Scientist: What surface does this antibody Fv cover?

Colleague: The end of a helix and the neighbouring strands of pyridoxamine 5'-phosphate oxidase from Actinomycetes. All structures and binding outcomes here are computed predictions, not assay results.

Scientist: The target sequence is: MAKMTEQEREEFLAAPHVGVLSVAGAPGRPPTSVPTFYAYEPGGEITMFTGTQRRAPKRIDLIKAAGVVTLVVQREEMPPAYVTVEAELVSVGKPTPEQMLTIARRYMPEEHAQGYVQTELGDPENIVTFFTFRPTRWFSSDTSR

The starting Fv, numbered sequentially along each chain, is: VH: QVQLQESGPGLVKPSETLSLTCTVSGFSVSDHRSHWVRQAPGKGLEWLGVITKKGKTYYNTPFTSRLTISVDTSKNQFSLKLSSVTAADTAVYYCARELHSSIDHWGQGTLVTVSS VL: EIVLTQSPDFQSVTPKEKVTITCRASQSIGIIVHWYQQKPDQSPKLLIKHDIALESGIPSRFSGSGSGTDFTLTINSLEAEDAATYYCQQNHKNRGTFGQGTKLEIK

Predicted structure:
């Protein structure tokens, strides 16, 4: 079982694993953790979007309050491997449909990606927020090495 | 304790190079993005530039031809050089640390006067 | 280049009043805004980070809000010690910009 090289861990993150996004909770509360789709190119930033209810945007507020997040991605099959990235919040805004499609296409066929994006944008009670994060620290393990 | 302290000459002649050093303690300069900001007397804050953890620099557009920011990790310092100064460069110069995309600590500032 | 425009440039205020300072970004590109306080002859001090988050040690009478292009700093019950100049700032794509500043003075 060995740590990945810098190149290996970046390539691992660039592959379309479903990640787990973790954000510090309010004082006295545990971290929140949710599965997420994301995009990443080696040397670059992590992008993702999330939908929240208009009246309960707690995840967005928690991300802004912390200014940092953790993303964990793993190989879902044997032998086990993972990459954990700590990352700083760089931008928060409203996504374009193309930004959402760029992420969704990593995980699903084009027809499904179009439908997924339309569903997220089509609900007036769902506020979709687009985030960019800059990686700062990396942890990794790959048991196949 | 996190501290930043500017040092360098307080008086610089026109056309010469303004040179300042920021000495930091309580953190490593290699773990943070480091900024230079200035403030002319009676005026607002003017961002000059930043040097990243990997040594990449980004400068405010009016200064790209005259400004150099550098880091010396062995001395835990980063530096500013501004060439071809004029009286318009008279200001208090601040060094500052970025944490999580905001500037969370500032030096005390040092006045540099450009005069004959 | 992103320009941050604050309003007002100057305001004379009475203690215990609610004060609102605005910061408008020239582009709607997902910037994150931070707020700094600078008292006379002092270095700037971080008040609010990431649009809304109070920095440690900052009194709860300060709050931040806004998104997109319009951001607001609010002082809910002004105290005499809050007389200072206030700046908004952003660092999108490694390029910092400060607003021109808002000076608050006590009547």
């Amino acid at each position: 079982m060995a740590k990945m090289t810098e190149q290996e861990r970046e390539e691992f993150l660039a592959a379309p694993h479903v990640g787990v996004l973790s954000v510090a909770g309010a004082p006295g509360r545990p971290p929140t953790s949710v599965p997420t789709f994301y995009a990443y190119e080696p040397g670059g930033e992590i992008t993702m979007f999330t939908g929240t209810q208009r009246r309960a945007p707690k995840r967005i507020d928690l991300i802004k309050a912390a200014g940092v997040v953790t993303l964990v991605v793993q190989r879902e099959e044997m032998p086990p491997a993972y990459v954990t990235v700590e990352a700083e919040l760089v931008s928060v805004g409203k996504p374009t449909p193309e930004q959402m499609l760029t992420i969704a296409r990593r995980y699903m066929p084009e027809e499904h990606a179009q439908g997924y994006v339309q569903t997220e944008l089509g609900d007036p009670e769902n506020i979709v927020t687009f985030f960019t994060f800059r990686p700062t620290r990396w942890f990794s393990s790959d048991t196949s090495r | 304790q996190v501290q930043l302290q500017e040092s360098g000459p307080g008086l610089v002649k026109p056309s010469e190079t303004l040179s300042l050093t920021c000495t930091v303690s309580g953190f490593s300069v290699s773990d943070h993005r480091s900024h230079w900001v200035r403030q002319a007397p009676g005026k607002g804050l003017e961002w000059l530039g930043v040097i990243t953890k990997k040594g990449k620099t980004y400068y405010n557009t009016p200064f790209t031809s005259r400004l150099t920011i550098s880091v010396d990790t062995s001395k835990n310092q980063f530096s500013l050089k501004l060439s071809s100064v004029t009286a318009a460069d008279t200001a208090v110069y601040y060094c500052a640390r970025e944490l999580h995309s905001s500037i969370d600590h500032w030096g005390q500032g040092t006045l540099v006067t450009v005069s004959s | 280049e992103i320009v941050l425009t604050q309003s007002p440039d100057f305001q004379s205020v009475t203690p215990k009043e609610k004060v609102t300072i605005t910061c408008r970004a020239s582009q709607s590109i997902g910037i994150i805004v931070h707020w700094y306080q600078q008292k006379p002859d002092q270095s700037p001090k971080l008040l609010i980070k990431h649009d809304i988050a109070l920095e440690s040690g900052i009194p709860s009478r300060f709050s931040g809000s806004g998104s997109g292009t319009d951001f607001t700093l609010t002082i809910n019950s002004l105290e005499a010690e809050d007389a200072a100049t206030y700046y908004c700032q952003q660092n999108h794509k490694n390029r910092g910009t400060f607003g021109q500043g808002t000076k608050l003075e006590i009547k």

Calling binder residues heavy or light, what does arginine in place of heavy Lys53 do?

Colleague: It is predicted to improve binding. In CDR-H2, lysine only grazes target Thr136, whereas arginine rests against it and forms a salt bridge with target Glu88. That pairing probably outweighs repulsion from nearby target Arg134. This becomes the parent sequence, the basis for further replacements and comparisons.

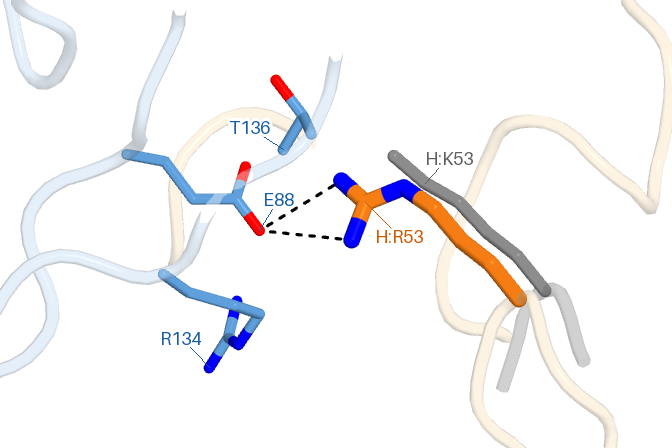
Arginine (orange) in place of heavy Lys53 (gray), with target Glu88, Arg134 and Thr136 (blue). Here and below, any dashes link polar atoms that lie close in one sampled model; the description keeps to bonds found in a majority of the models.

Scientist: What about aspartate in place of heavy Arg53, lysine in place of heavy Glu98, tyrosine in place of light Gly30 and methionine in place of light Ala53?

Colleague: That is predicted to be strongly deleterious, with no reliable pose. Both heavy replacements reverse charges, which plausibly turns salt bridges with target Glu88 and Arg134 into repulsions.

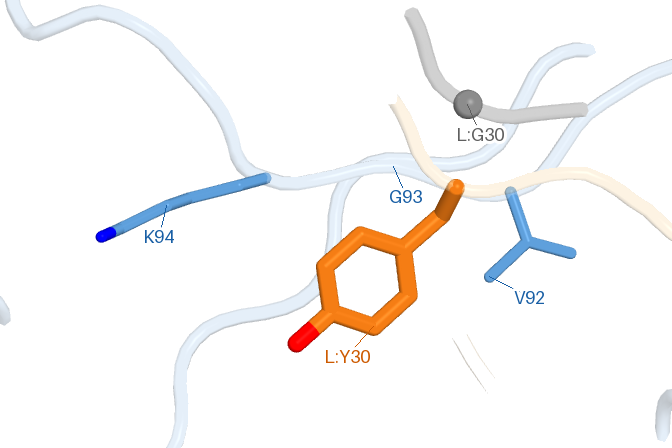
Tyrosine in place of light Gly30, with target Val92, Gly93 and Lys94.

Scientist: And isoleucine in place of heavy His100, with methionine, serine and glutamine in place of light Ile32, His50 and Asp51?

Colleague: They are predicted to impair binding severely. The variant cannot be placed confidently, but it alters the parent's packing along target Leu89 to Val92 and removes side chains that hydrogen-bond and pair with target Lys64.

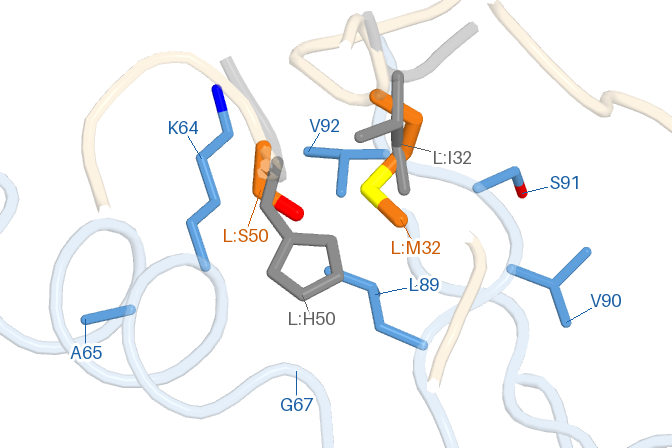
Methionine and serine in place of light Ile32 and His50, overlaid on the parent's pose, with target Lys64 and Leu89 to Val92.

Scientist: Glycine in place of both heavy Ser101 and light Asp51?

Colleague: The prediction is strongly deleterious, and the pose uncertain. Glycine has no side chain to supply serine's hydrogen bond to the target Leu89 backbone or aspartate's salt bridge with target Lys64, and it may loosen the loops.

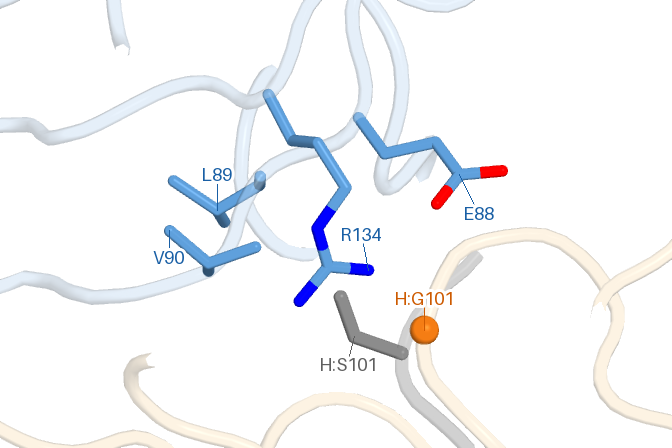
Glycine in place of heavy Ser101, with target Glu88, Leu89 and Val90.

Scientist: How do tyrosine, aspartate, leucine and valine fare in place of light Gly30, Ile31, Ile32 and Ala53?

Colleague: Together they are predicted to impair binding greatly. In the parent, light Gly30 in CDR-L1 bonds backbone to backbone with target Val92. A bulky ring might disturb that approach, but no dependable pose confirms it.

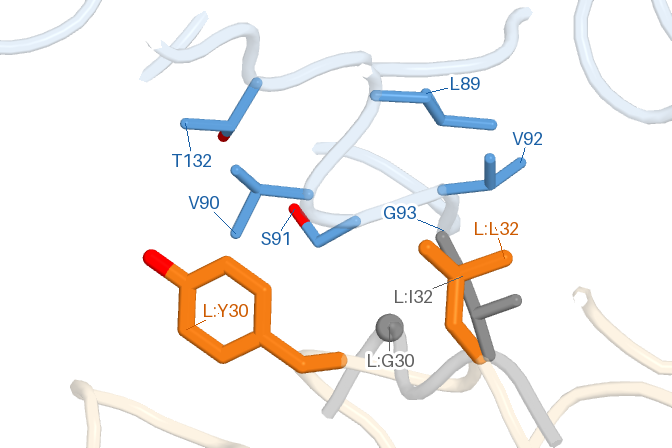
Tyrosine and leucine in place of light Gly30 and Ile32, with target Leu89 to Gly93.

Scientist: Tyrosine and proline in place of heavy Arg33 and Ser101, plus leucine and threonine in place of light Ile32 and Ile52?

Colleague: This is predicted to be highly deleterious, without a settled pose. Proline lacks serine's hydroxyl for bonding to target Leu89 and could distort CDR-H3, though any of the four may contribute.

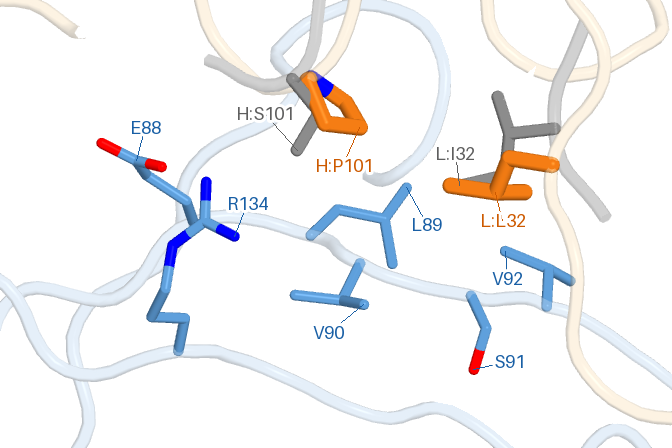
Proline in place of heavy Ser101 and leucine in place of light Ile32, with target Glu88 to Val92.

Scientist: And threonine in place of light Ile52 alone?

Colleague: It is predicted to impair binding. This CDR-L2 isoleucine lies against target Asp61 and Lys64, while the smaller, polar threonine just brushes Lys64. Heavy His100 gains contact with target Gly67, apparently too little compensation in this parent.

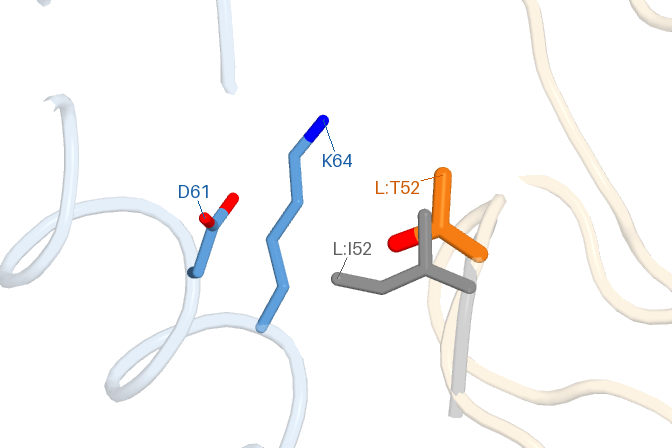
Threonine in place of light Ile52, with target Asp61 and Lys64.

Scientist: What of threonine in place of heavy Ser101 and glutamate in place of light Gly30?

Colleague: The pair is predicted to be beneficial and enters the parent sequence. Threonine trades the hydrogen bond to target Leu89 for packing against Val90. Glutamate trades the backbone bond to target Val92 for packing against Val92 and Gly93. Heavy His100 also settles against target Glu88, so broader contact may repay the lost bonds.

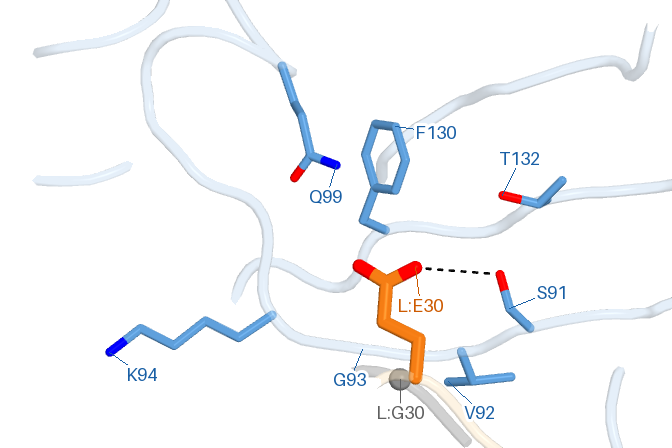
Glutamate in place of light Gly30, with target Val92 and Gly93.

Scientist: Tyrosine in place of heavy His100, with tryptophan, phenylalanine and glutamate in place of light Glu30, Ile31 and His50?

Colleague: Binding is predicted to be badly impaired, and no clear pose emerges. The parent's histidines hydrogen-bond to target Glu88 and the Lys64 backbone. Both bonds are at risk, and three larger rings may crowd the interface.

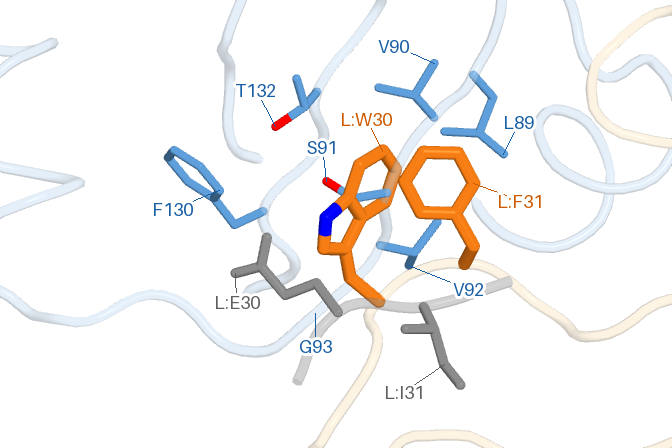
Tryptophan and phenylalanine in place of light Glu30 and Ile31, overlaid on the parent's pose, with target Leu89 to Gly93.

Scientist: Serine and glutamine in place of heavy Arg53 and Lys54, with tyrosine and tryptophan in place of light Glu30 and His50?

Colleague: That set is predicted to be strongly deleterious. Its pose is unresolved, but the neutral heavy replacements cannot keep the salt bridges to target Glu88 and Glu6.

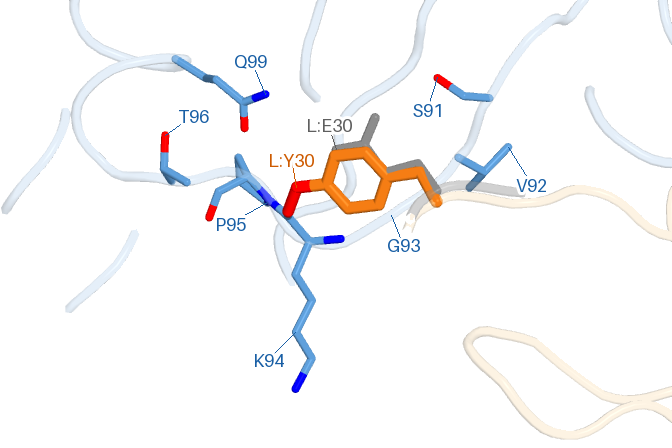
Tyrosine in place of light Glu30, with target Ser91 to Thr96.

Scientist: Serine in place of heavy Thr101, with aspartate, asparagine and leucine in place of light Ile29, Glu30 and Ile32?

Colleague: These are predicted to improve binding, and all four join the parent sequence. Serine restores the hydrogen bond to target Leu89, giving up threonine's packing. Asparagine and leucine keep their predecessors' contacts, light position 29 still makes no lasting contact, and heavy His100 loses its packing against target Glu88. The contacts do not clearly explain the gain.

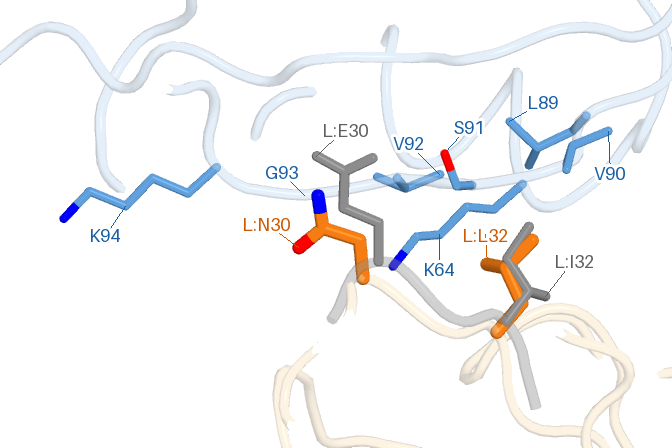
Asparagine and leucine in place of light Glu30 and Ile32, with target Leu89 to Gly93.

Scientist: Phenylalanine in place of heavy His100 and tyrosine in place of light Leu32?

Colleague: A large impairment is predicted, with no trustworthy pose. Phenylalanine cannot make histidine's side-chain hydrogen bond to target Glu88, and tyrosine may be too large for leucine's place along the strand.

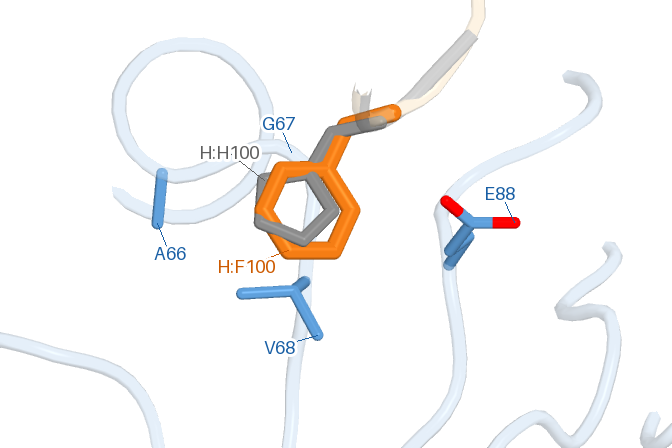
Phenylalanine in place of heavy His100, overlaid on the parent's pose, with target Gly67, Val68 and Glu88.

Scientist: How about tyrosine and glutamine in place of light Ile52 and Asn94?

Colleague: They are predicted to be very deleterious. Light Asn94 hardly reaches target Arg134, so suspicion falls more on the ring introduced near target Asp61 and Lys64, but the pose is too uncertain to tell.

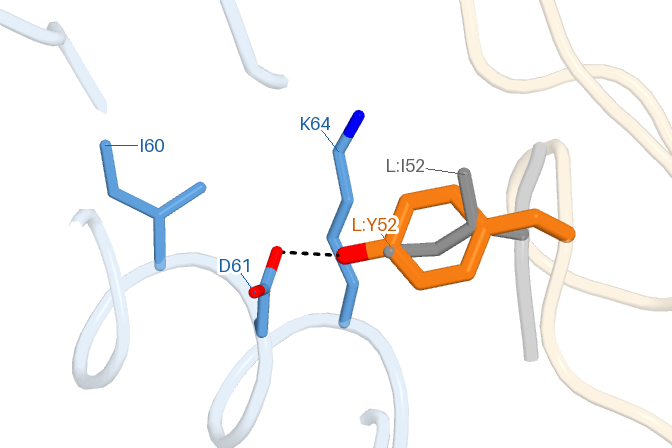
Tyrosine in place of light Ile52, with target Ile60, Asp61 and Lys64.

Scientist: Valine in place of heavy Ser101, tryptophan in place of both light Leu32 and Ile52, and aspartate in place of light Asn94?

Colleague: This variant is predicted to impair binding sharply and has no convincing pose. Valine lacks the hydroxyl that bonds to target Leu89, and the tryptophans may overfill sites where aliphatic side chains meet the strand and helix.

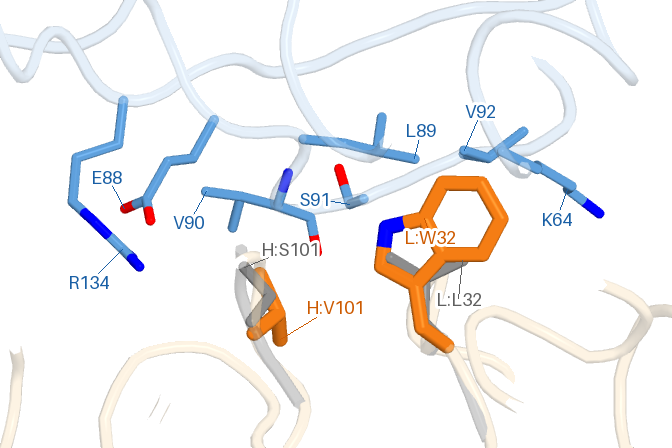
Valine in place of heavy Ser101 and tryptophan in place of light Leu32, overlaid on the parent's pose, with target Glu88 to Val92.

Scientist: Threonine in place of heavy His100 and tryptophan in place of light Asn30?

Colleague: The predicted effect is strongly deleterious. Tryptophan makes a backbone bond with target Val92 and spreads beyond asparagine's reach to Lys94, Gln99 and Phe130. Threonine, however, only skims target Gly67, Val68 and Glu88, losing histidine's packing and hydrogen bonds. That loss may outweigh the added contact.

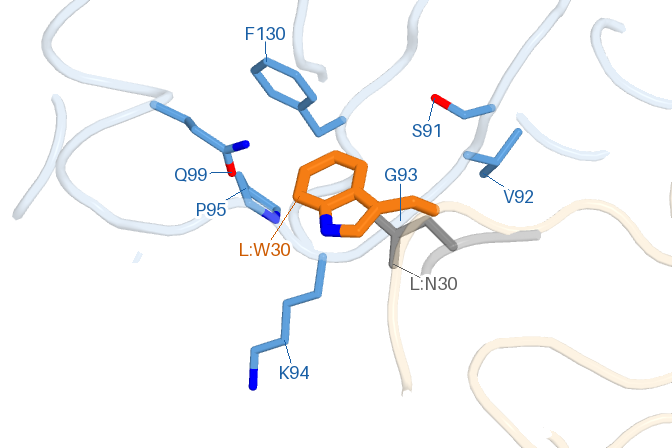
Tryptophan in place of light Asn30, with target Val92, Lys94, Gln99 and Phe130.

Scientist: Tyrosine in place of heavy Arg33, with histidine, glutamine and glutamate in place of light Asn30, His50 and Ala53?

Colleague: They are predicted to impair binding greatly. The parent's contacts with target Arg134, Val92, Lys64 and Ala65 are all exposed to change, and without a firm pose the cause stays open.

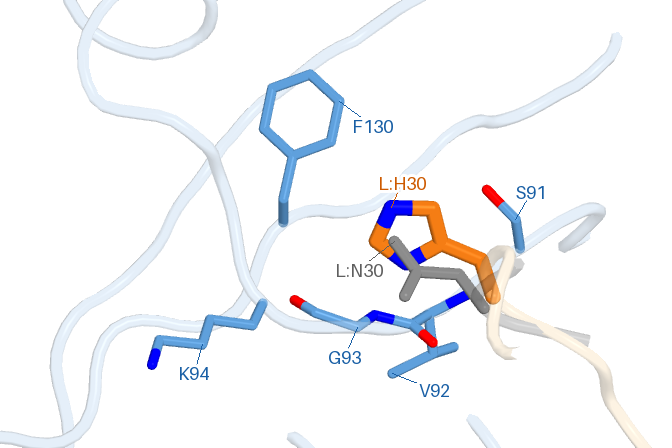
Histidine in place of light Asn30, overlaid on the parent's pose, with target Val92, Gly93 and Lys94.

Scientist: Isoleucine and threonine in place of light Asp51 and Ile52?

Colleague: The pair is predicted to be beneficial and is kept. The salt bridge to target Lys64 and the old isoleucine's packing disappear, and the new residues merely graze target Val92 and Lys64. However, light Lys49 in the framework gains a hydrogen bond to the target Ala65 backbone, and light His50 now meets target Leu89. Since threonine alone is predicted to be deleterious in an earlier parent, light Ile51 or the combination may let the loop sit better.

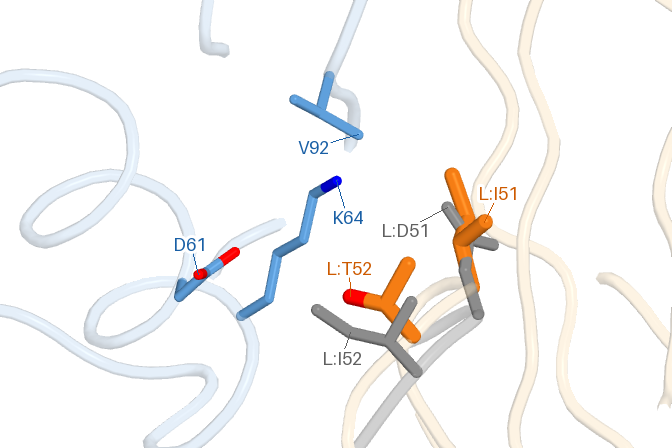
Isoleucine and threonine in place of light Asp51 and Ile52, with target Asp61, Lys64 and Val92.

Scientist: Which variant ranks highest overall?

Colleague: That one, with predicted binding far better than the start. It carries heavy Arg53 and light Asp29, Asn30, Leu32, Ile51 and Thr52.

Its sequence is: VH: QVQLQESGPGLVKPSETLSLTCTVSGFSVSDHRSHWVRQAPGKGLEWLGVITRKGKTYYNTPFTSRLTISVDTSKNQFSLKLSSVTAADTAVYYCARELHSSIDHWGQGTLVTVSS VL: EIVLTQSPDFQSVTPKEKVTITCRASQSDNILVHWYQQKPDQSPKLLIKHITALESGIPSRFSGSGSGTDFTLTINSLEAEDAATYYCQQNHKNRGTFGQGTKLEIK

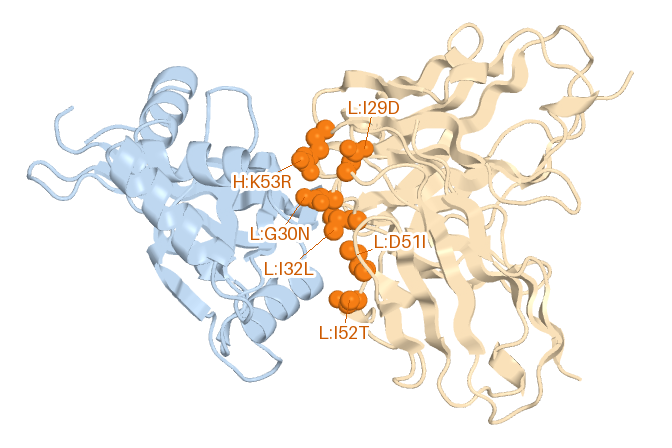
The final complex, with the target pale blue, the binder pale orange and side chains that differ from the start as orange spheres.

Scientist: So what does this target want from a binder?

Colleague: The predictions favor complementary charges, with heavy Arg53 facing target Glu88 and heavy Glu98 facing target Arg134. Along the strand from target Glu88 to Val92, they favor hydrogen bonds from heavy His100 and light Asn30, a small hydroxyl residue at heavy 101, and leucine or isoleucine at light 32. At the helix end, light Lys49 and His50 bond to the target backbone, light Ala53 adds packing, and a salt bridge to target Lys64 appears dispensable.

They disfavor reversing those heavy-chain charges, replacing heavy His100 or light His50, and aromatic rings at light 30, 32 or 52. Those warnings come from variants with several replacements, so none is established for a single position.